Changing an antibody against a lactococcin 972 family bacteriocin

The target is a small bacterial protein from the lactococcin 972 family of bacteriocins. Its binding site spans several strands and nearby loops, mixing aromatic and positively charged side chains.

Target sequence: MSTVWRHFAAVPITGLLLASTATIAMADTVNPPEGGVWRYGRGYSDYLHGSKKHGSSVQGVNFVRSPCVKAGSWSYARTDAAWFGNKAWYRTC

The binder is an antibody Fv with a heavy chain (HC) and a light chain (LC), each numbered sequentially.

Starting sequences: VH: QVQLVQSGAEVKKPGASVKVSCKASGYTFADYAHHWVRQAPGQGLEWMGYISTEVSSIKYNEKFRGKATMTSDTSASTAYMELSSLRSDDTAVYYCARSVEPLAGFDYWGQGTTVTVSS VL: DIVMTQSPSTLSASVGDRVTITCKASQDIYGALAWYQQKPGKAPKLLISDASNLESGVPSRFSGSGSGTEFTLTISSLQPDDFATYFCQQYKKLPFTFGQGTKLEIK

Modelled complex:
């Protein structure tokens, strides 16, 4: 089992495959098993954890990785959305 | 179980080429970045580059551009690195490793592949 | 390139000792630093990520601290299994770079 929990989501864009998955949210807000609230979409990844340092990352046009922030603060990662290959991550520190 | 298994040791003459493989298991290959790291005898570690799925990116340490060519086969869950125009100073252990995102530590490593270049 | 400089290059210590290894970066890497342990003939093993985050399965006697340009790895009570070479690595900026290593030997 990994010692650092990281989770990502492929964020679809328009197209043939995206049409077949059009009922899947282009952005989402979830409660990860590690705790907290993770909000992500094309070109962004925001994570809040109440008891641990934490961070977030996003791949769009660029890759952006937040620093580890204090418990109770949101971490933010932002970039312009790419045509495809958008991904978002969260982590505890 | 996350595992990276590399191809066996190679002995080559100067001028030859070699292709090292790194077979992943226990995880979805496309979800991770795969790195190559060199360790010459008695020396430290040098990052050579990474590859992240065919639709993302390949990044080389400029020192190894033209020497190393990194590819992957997602359907086989395998990363490859080819070294061309081998010289004696290419003698080293070559490791593959993965990271959960492009700028992160390497949580799992292959066992290493020894490449020996001698005339 | 960001140069990572470890000190000392070699450290002799006894079981039970508290040891500290230092890693300096030539420019600000914030907290984007990993520590690895490597035993002869084996691949490196990740101990600590993000300067202070202990990896799962790594004994709690290992700890990391620091930010910016100066970082330390501490082993609070050295065990026989801890004699190895230790490397720091920055992942703030490409190319990723490692320190030259610190060999921890039995006294």
């Amino acid at each position: 089992m990994s010692t650092v929990w990281r989770h990502f989501a492929a964020v679809p864009i328009t197209g043939l495959l995206l049409a077949s998955t059009a009922t899947i949210a282009m952005a989402d807000t979830v409660n990860p098993p590690e705790g907290g609230v993770w909000r992500y979409g094309r070109g962004y990844s925001d994570y809040l954890h109440g008891s641990k340092k934490h961070g977030s990352s996003v791949q769009g046009v660029n890759f952006v990785r937040s620093p580890c922030v204090k418990a109770g603060s949101w971490s933010y990662a932002r970039t312009d959305a790419a045509w495809f290959g958008n991904k978002a991550w969260y982590r505890t520190c | 179980q996350v595992q990276l298994v590399q191809s066996g040791a190679e002995v080559k003459k100067p001028g030859a080429s070699v292709k090292v493989s790194c077979k992943a298991s226990g995880y979805t290959f496309a979800d991770y970045a795969h790195h190559w790291v060199r360790q010459a005898p008695g020396q430290g570690l040098e990052w050579m580059g990474y590859i992240s799925t065919e639709v993302s990116s390949i990044k080389y340490n400029e020192k190894f551009r033209g020497k190393a060519t990194m590819t992957s086969d997602t359907s086989a869950s395998t990363a490859y690195m080819e070294l061309s125009s081998l010289r004696s100073d290419d003698t080293a252990v070559y490791y593959c490793a993965r990271s959960v995102e492009p700028l992160a530590g390497f949580d799992y490593w292959g066992q290493g592949t020894t490449v020996t270049v001698s005339s | 390139d960001i140069v990572m400089t470890q000190s000392p290059s070699t450290l002799s210590a006894s079981v039970g000792d508290r040891v500290t290894i230092t890693c300096k970066a030539s420019q600000d890497i914030y907290g984007a630093l990993a520590w690895y342990q490597q035993k002869p003939g084996k691949a490196p093993k990740l101990l600590i990520s993000d300067a202070s985050n202990l990896e799962s399965g790594v004994p709690s006697r290992f700890s990391g601290s620091g930010s910016g340009t100066e970082f330390t790895l501490t082993i609070s009570s050295l065990q026989p299994d801890d004699f190895a070479t230790y490397f720091c690595q920055q992942y703030k900026k490409l190319p990723f770079t490692f320190g030259q290593g610190t060999k921890l030997e039995i006294k």

All structures and binding outcomes here are computer predictions, not measurements. Binder residues carry HC or LC, and unlabelled residues belong to the target. Each round changes the parent, the best design so far.

At the start, HC Glu101 hydrogen bonds to Ser57, forms a salt bridge with Arg65, and joins HC Pro102 against Phe63 and Trp89. LC Asp50 pairs with Arg65 and Arg91.

In round 1, if we change HC leucine 103 to glutamate, we see much tighter predicted binding. This CDR-H3 residue keeps its contact with Phe63 but loses a backbone hydrogen bond to Arg65 as the binder repositions. The contacts don't explain the gain, though an acid may suit the positive surroundings. This becomes the parent.

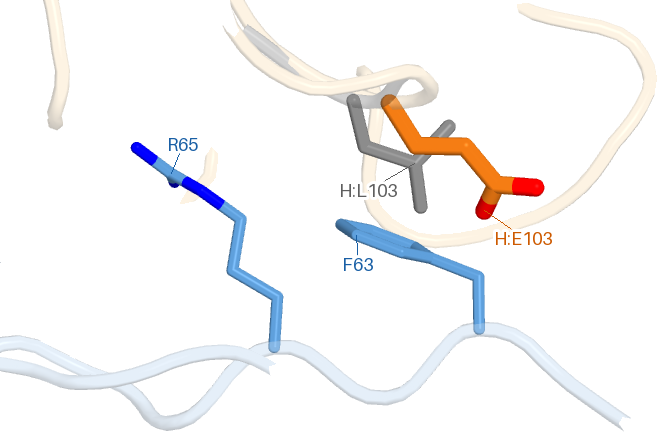
HC leucine 103 to glutamate near Phe63 and Arg65, with the old side chain gray, the new one orange and target residues blue. Only one of the repeated predictions is pictured each time, with dashes for its possible hydrogen bonds; some don't hold up in repeat predictions, and the text doesn't count them.

Round 2 changes HC tyrosine 32 to aspartate and HC glutamate 101 to serine. The predicted grip loosens sharply, and no reliable pose emerges. HC Tyr32 has no stable contact in the parent, so the likelier cause is serine's inability to replace the glutamate's reach and its salt bridge to Arg65. The parent stays.

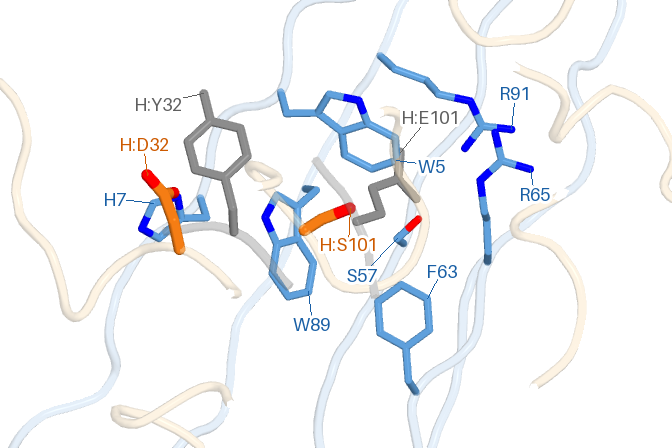
HC glutamate 101 to serine and HC tyrosine 32 to aspartate, with Trp5, Ser57, Phe63, Arg65 and Trp89.

In round 3, owing to a change of HC valine 55 to leucine, the modelled complex weakens. The CDR-H2 valine touches Gln59 and Gly85, while leucine keeps only Gln59. The shorter side chain seems to fit better, and we keep it.

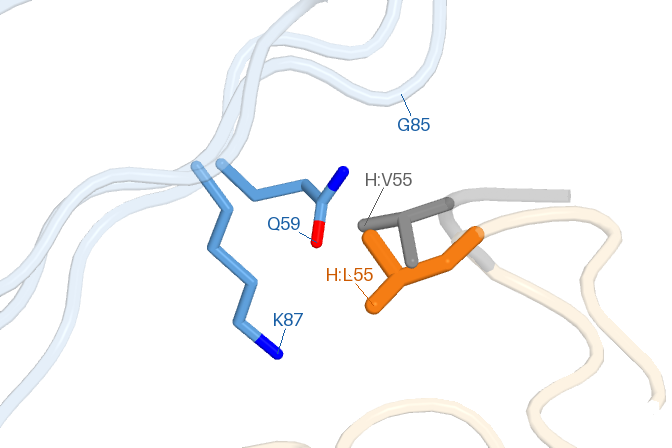
HC valine 55 to leucine, with Gln59, Gly85 and Lys87.

If we change HC glutamate 103 to methionine and LC lysine 92 to tyrosine in round 4, predicted binding is much looser. Methionine holds Phe63 and restores the backbone bond to Arg65, while tyrosine loses the lysine's faint brush with Arg65. Losing the acid may outweigh the restored bond, but the effects can't be separated. Both changes are dropped.

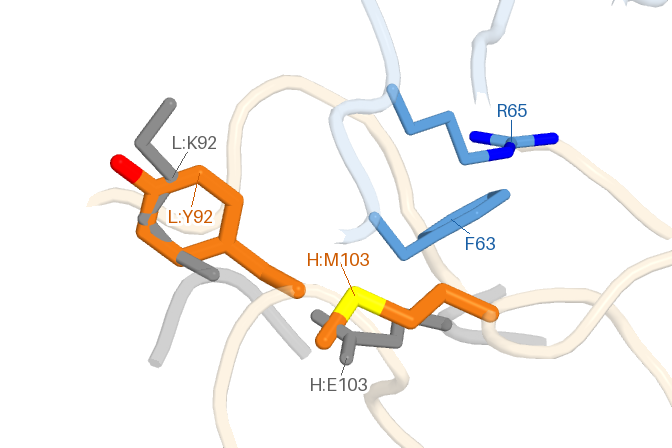
HC glutamate 103 to methionine and LC lysine 92 to tyrosine, with Phe63 and Arg65.

Round 5 changes HC serine 56 to phenylalanine, HC glutamate 101 to lysine and HC alanine 104 to methionine. The computed grip is far weaker, and the binder's placement becomes uncertain. The serine and alanine only graze Phe84 and Arg65, respectively. Lysine is the main suspect, since it puts a positive charge where an acid pairs with Arg65. The parent stays.

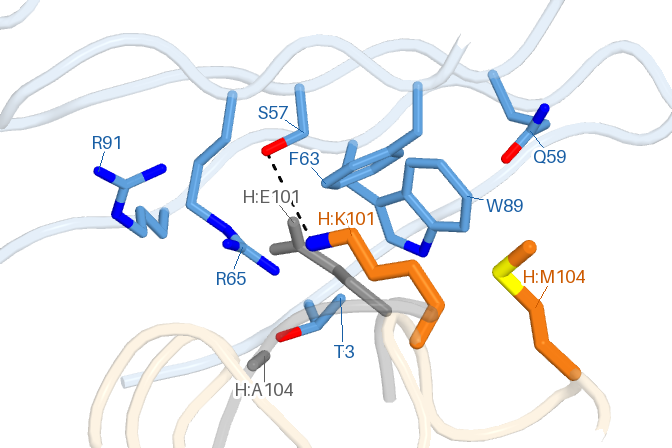
HC glutamate 101 to lysine and HC alanine 104 to methionine, with Ser57, Phe63, Arg65 and Trp89.

In round 6, with HC aspartate 107 changed to threonine and LC glycine 31 to aspartate, the predicted complex strengthens. HC position 107 makes no lasting contact either way. Unlike glycine, the new CDR-L1 aspartate rests on Pro67 and hydrogen bonds to the Cys68 backbone. The pose moves, LC Tyr30 meets Pro67, and HC Glu101 gains a salt bridge to Arg91. The contacts point to the aspartate without isolating it, and both changes carry forward.

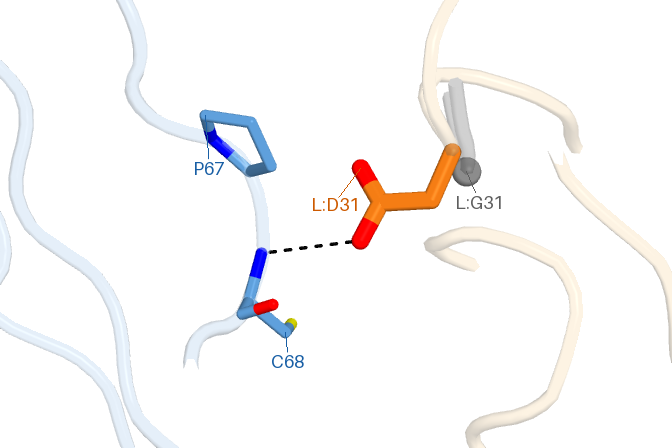
LC glycine 31 to aspartate, with Pro67 and Cys68.

If round 7 changes HC serine 99 to alanine, HC glutamate 103 to isoleucine and HC phenylalanine 106 to methionine, we see looser predicted binding. Isoleucine still meets Phe63, and the other two positions have no steady contact before or after. The cost may be indirect, as HC Glu101 loses its packing against Arg65 and its bridge to Arg91. None is kept.

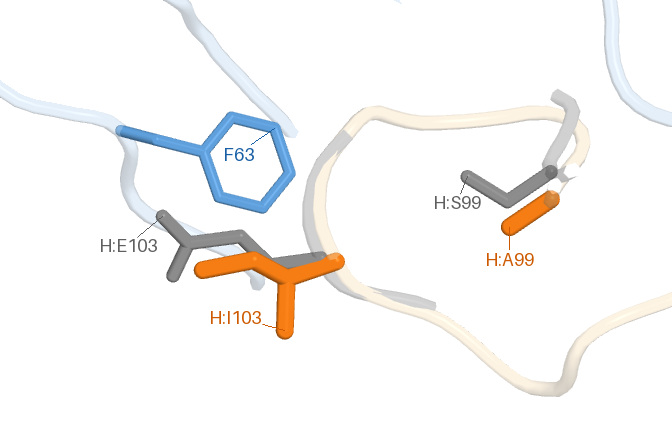
HC glutamate 103 to isoleucine and HC serine 99 to alanine, with Phe63.

Round 8 changes HC glutamate 101 to aspartate, HC glutamate 103 to isoleucine and LC aspartate 31 to isoleucine. The modelled grip loosens greatly, leaving no trustworthy pose. Aspartate may be too short for the HC Glu101 contacts, and an isoleucine side chain cannot hydrogen bond to Cys68. The parent stays.

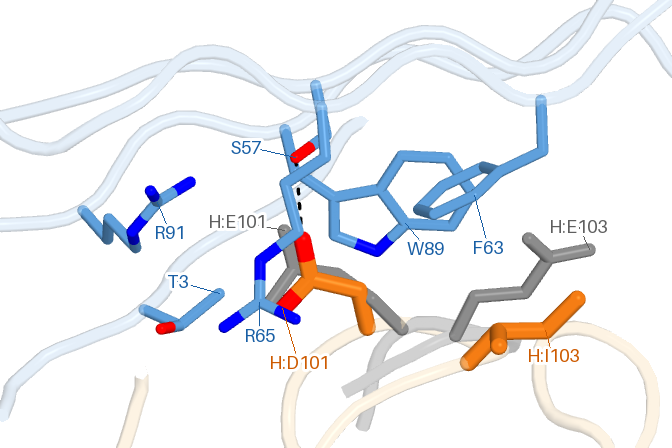
HC glutamate 101 to aspartate and HC glutamate 103 to isoleucine, with Ser57, Phe63, Arg65 and Arg91.

In round 9, owing to changes of HC valine 100 to leucine, LC tyrosine 30 to asparagine and LC aspartate 31 to arginine, the predicted complex weakens greatly. In a shifted pose, leucine touches Thr3 and makes a backbone hydrogen bond to Trp89, while asparagine takes over the Cys68 bond. However, arginine lands beside Lys53, where like charges probably repel, and HC Glu101 loses its Arg91 bridge. All three are dropped.

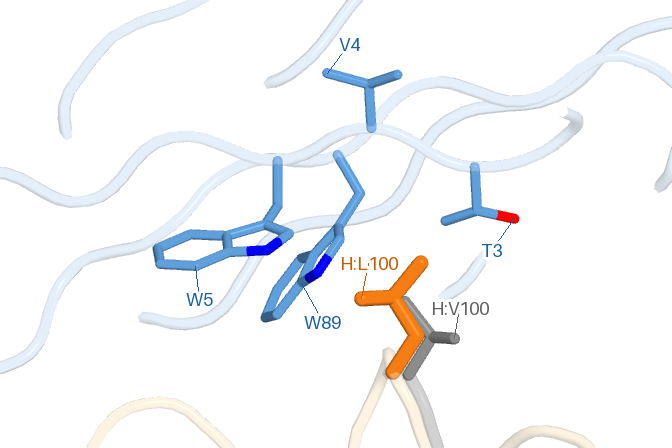
HC valine 100 to leucine, with Thr3, Val4, Trp5 and Trp89.

If we change HC alanine 104 to tyrosine in round 10, we see much looser predicted binding. The ring lies against Arg65, which alanine only skims, while HC Glu101 loses its packing there and its bridge to Arg91. The added bulk appears to disturb that arrangement, so alanine stays.

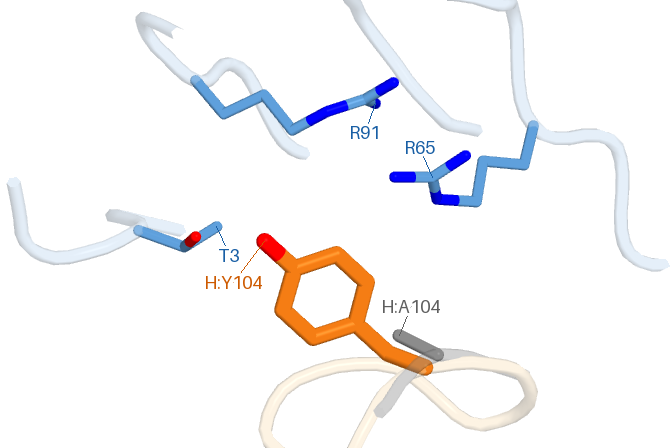
HC alanine 104 to tyrosine, with Thr3, Arg65 and Arg91.

Round 11 changes HC glutamate 54 to isoleucine, HC proline 102 to leucine and HC glutamate 103 to leucine. The expected grip is far looser. Isoleucine touches Gly85 and Lys87 but gives up the glutamate's hydrogen bond to His7 and salt bridge to Lys87. HC Leu102 loses Trp89, and in the altered pose HC Glu101 loses both arginine bridges. New bridges from HC Asp31 to Lys87 and LC Asp31 to Arg65 apparently don't compensate. The parent stays.

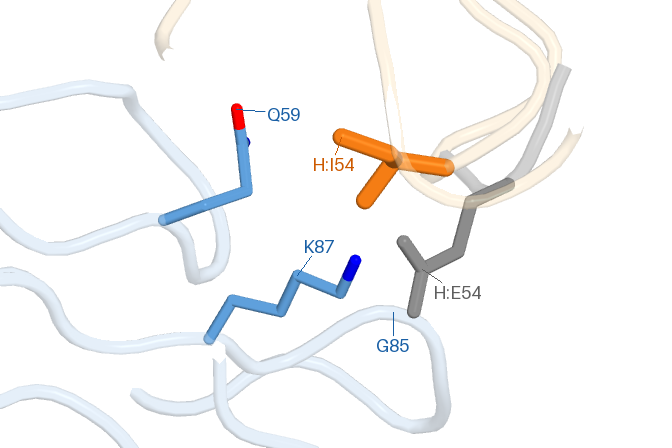
HC glutamate 54 to isoleucine, with Gln59, Gly85 and Lys87, and the old binder overlaid on the new pose.

In round 12, owing to a change of LC aspartate 31 to lysine, the computed complex weakens sharply. Lysine holds neither Pro67 nor Cys68. This lone change supports the value of the aspartate, which we keep.

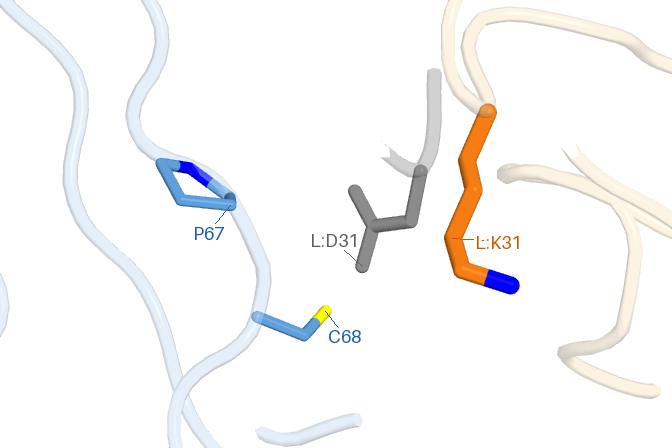
LC aspartate 31 to lysine, with Pro67 and Cys68.

If we change LC aspartate 31 to tyrosine in round 13, predicted binding is again much looser. The same contacts vanish, and LC Tyr30 leaves Pro67. Tyrosine is neutral, so charge repulsion alone is unlikely to explain this position's preference. The parent stays.

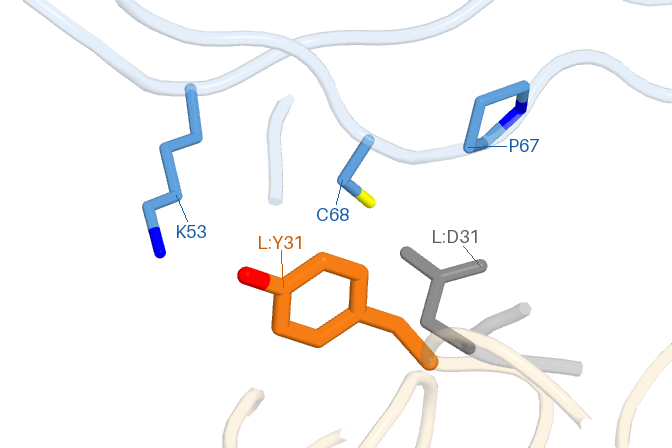
LC aspartate 31 to tyrosine, with Lys53, Pro67 and Cys68.

Round 14 changes HC serine 56 to tyrosine, LC aspartate 31 to asparagine and LC tyrosine 91 to isoleucine. The predicted grip loosens greatly. The binder shifts and HC Tyr56 reaches Phe84, but isoleucine loses a slight contact with Arg65. Asparagine keeps Pro67 without the Cys68 bond, hinting that matching aspartate's shape is not enough. None is kept.

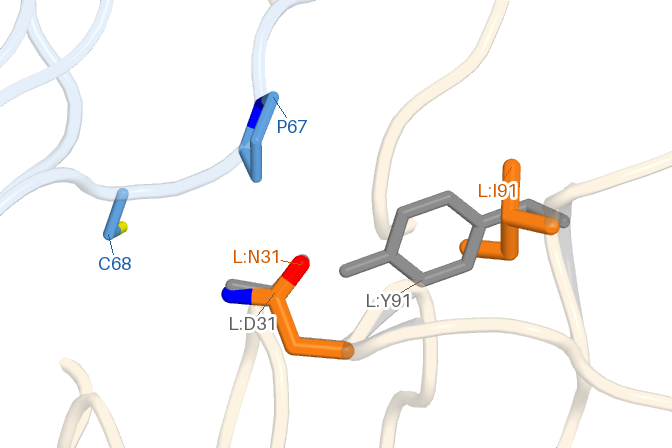
LC aspartate 31 to asparagine and LC tyrosine 91 to isoleucine, with Pro67 and Cys68, and the old binder overlaid on the new pose.

In round 15, with HC glutamate 103 changed to isoleucine and LC tyrosine 30 to glutamate, the modelled complex becomes far weaker. Isoleucine retains Phe63, but LC Glu30 hardly reaches Pro67, and HC Glu101 loses its packing against Arg65. An aromatic ring may be the better partner for proline, though either change could be responsible. The parent stays.

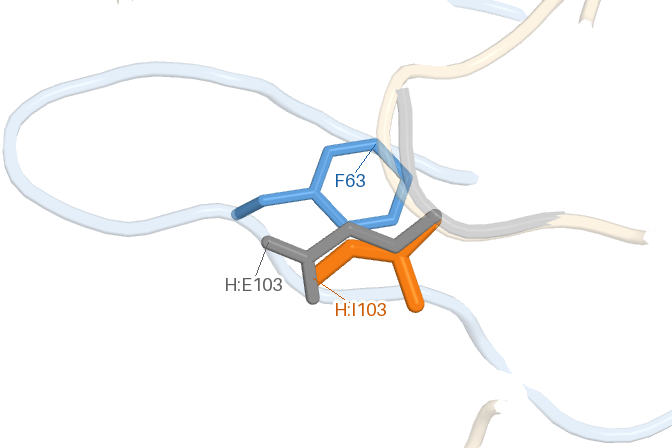
HC glutamate 103 to isoleucine, with Phe63.

If we change HC threonine 53 to valine, HC glycine 105 to proline and LC serine 52 to aspartate in round 16, we see tighter predicted binding. None of the old residues holds the target, and neither does valine. Proline grazes Arg65 and may stiffen CDR-H3, while the CDR-L2 aspartate forms a salt bridge with Lys53, a plausible but unproven source of the gain. HC Glu101 loses its Arg91 bridge here too, so that contact seems dispensable. All three changes carry forward.

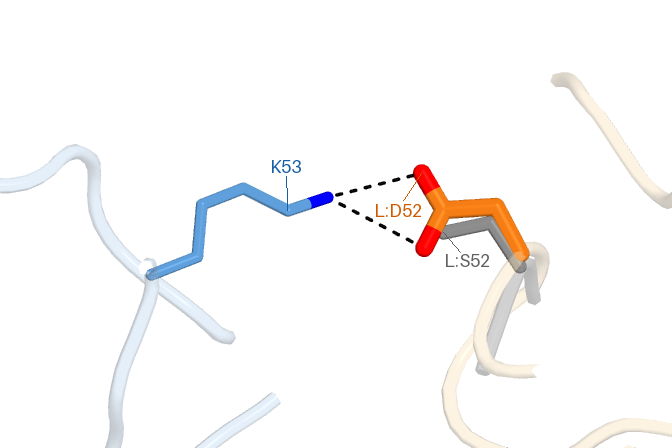
LC serine 52 to aspartate, with Lys53.

The best design combines rounds 1, 6 and 16, and is predicted to bind far better than the start.

Final sequences: VH: QVQLVQSGAEVKKPGASVKVSCKASGYTFADYAHHWVRQAPGQGLEWMGYISVEVSSIKYNEKFRGKATMTSDTSASTAYMELSSLRSDDTAVYYCARSVEPEAPFTYWGQGTTVTVSS VL: DIVMTQSPSTLSASVGDRVTITCKASQDIYDALAWYQQKPGKAPKLLISDADNLESGVPSRFSGSGSGTEFTLTISSLQPDDFATYFCQQYKKLPFTFGQGTKLEIK

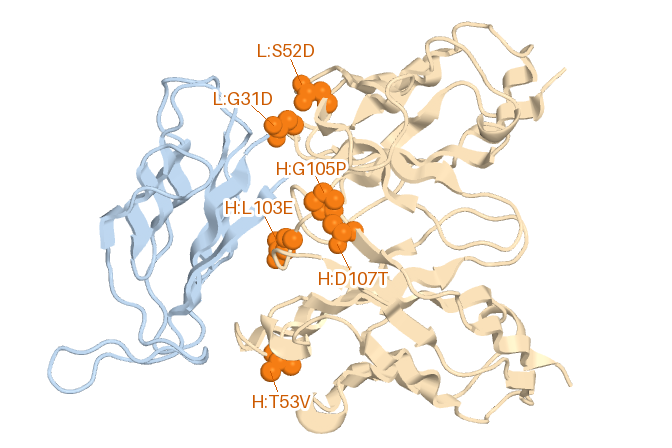
The final complex, with the target pale blue, the binder pale orange and side chains that differ from the start as orange spheres.

The predictions favor well-placed acids against this target. HC Glu101 sits at the center, engaging Ser57 and Arg65. Around it, HC Glu54 pairs with Lys87, LC Asp50 with Arg65 and Arg91, and LC Asp52 with Lys53. Single changes give the clearest support to LC Asp31 at the Cys68 backbone and to glutamate over leucine at HC position 103. Rings supply packing, with HC Pro102 on Phe63 and Trp89 and LC Tyr30 on Pro67, though neither is tested alone.

The predictions disfavor extra bulk at HC Ala104 and HC Val55, basic or large side chains at LC position 31, and every tested combination that replaces HC Glu101. They favor adding contacts in ways that leave the main acidic anchors in place.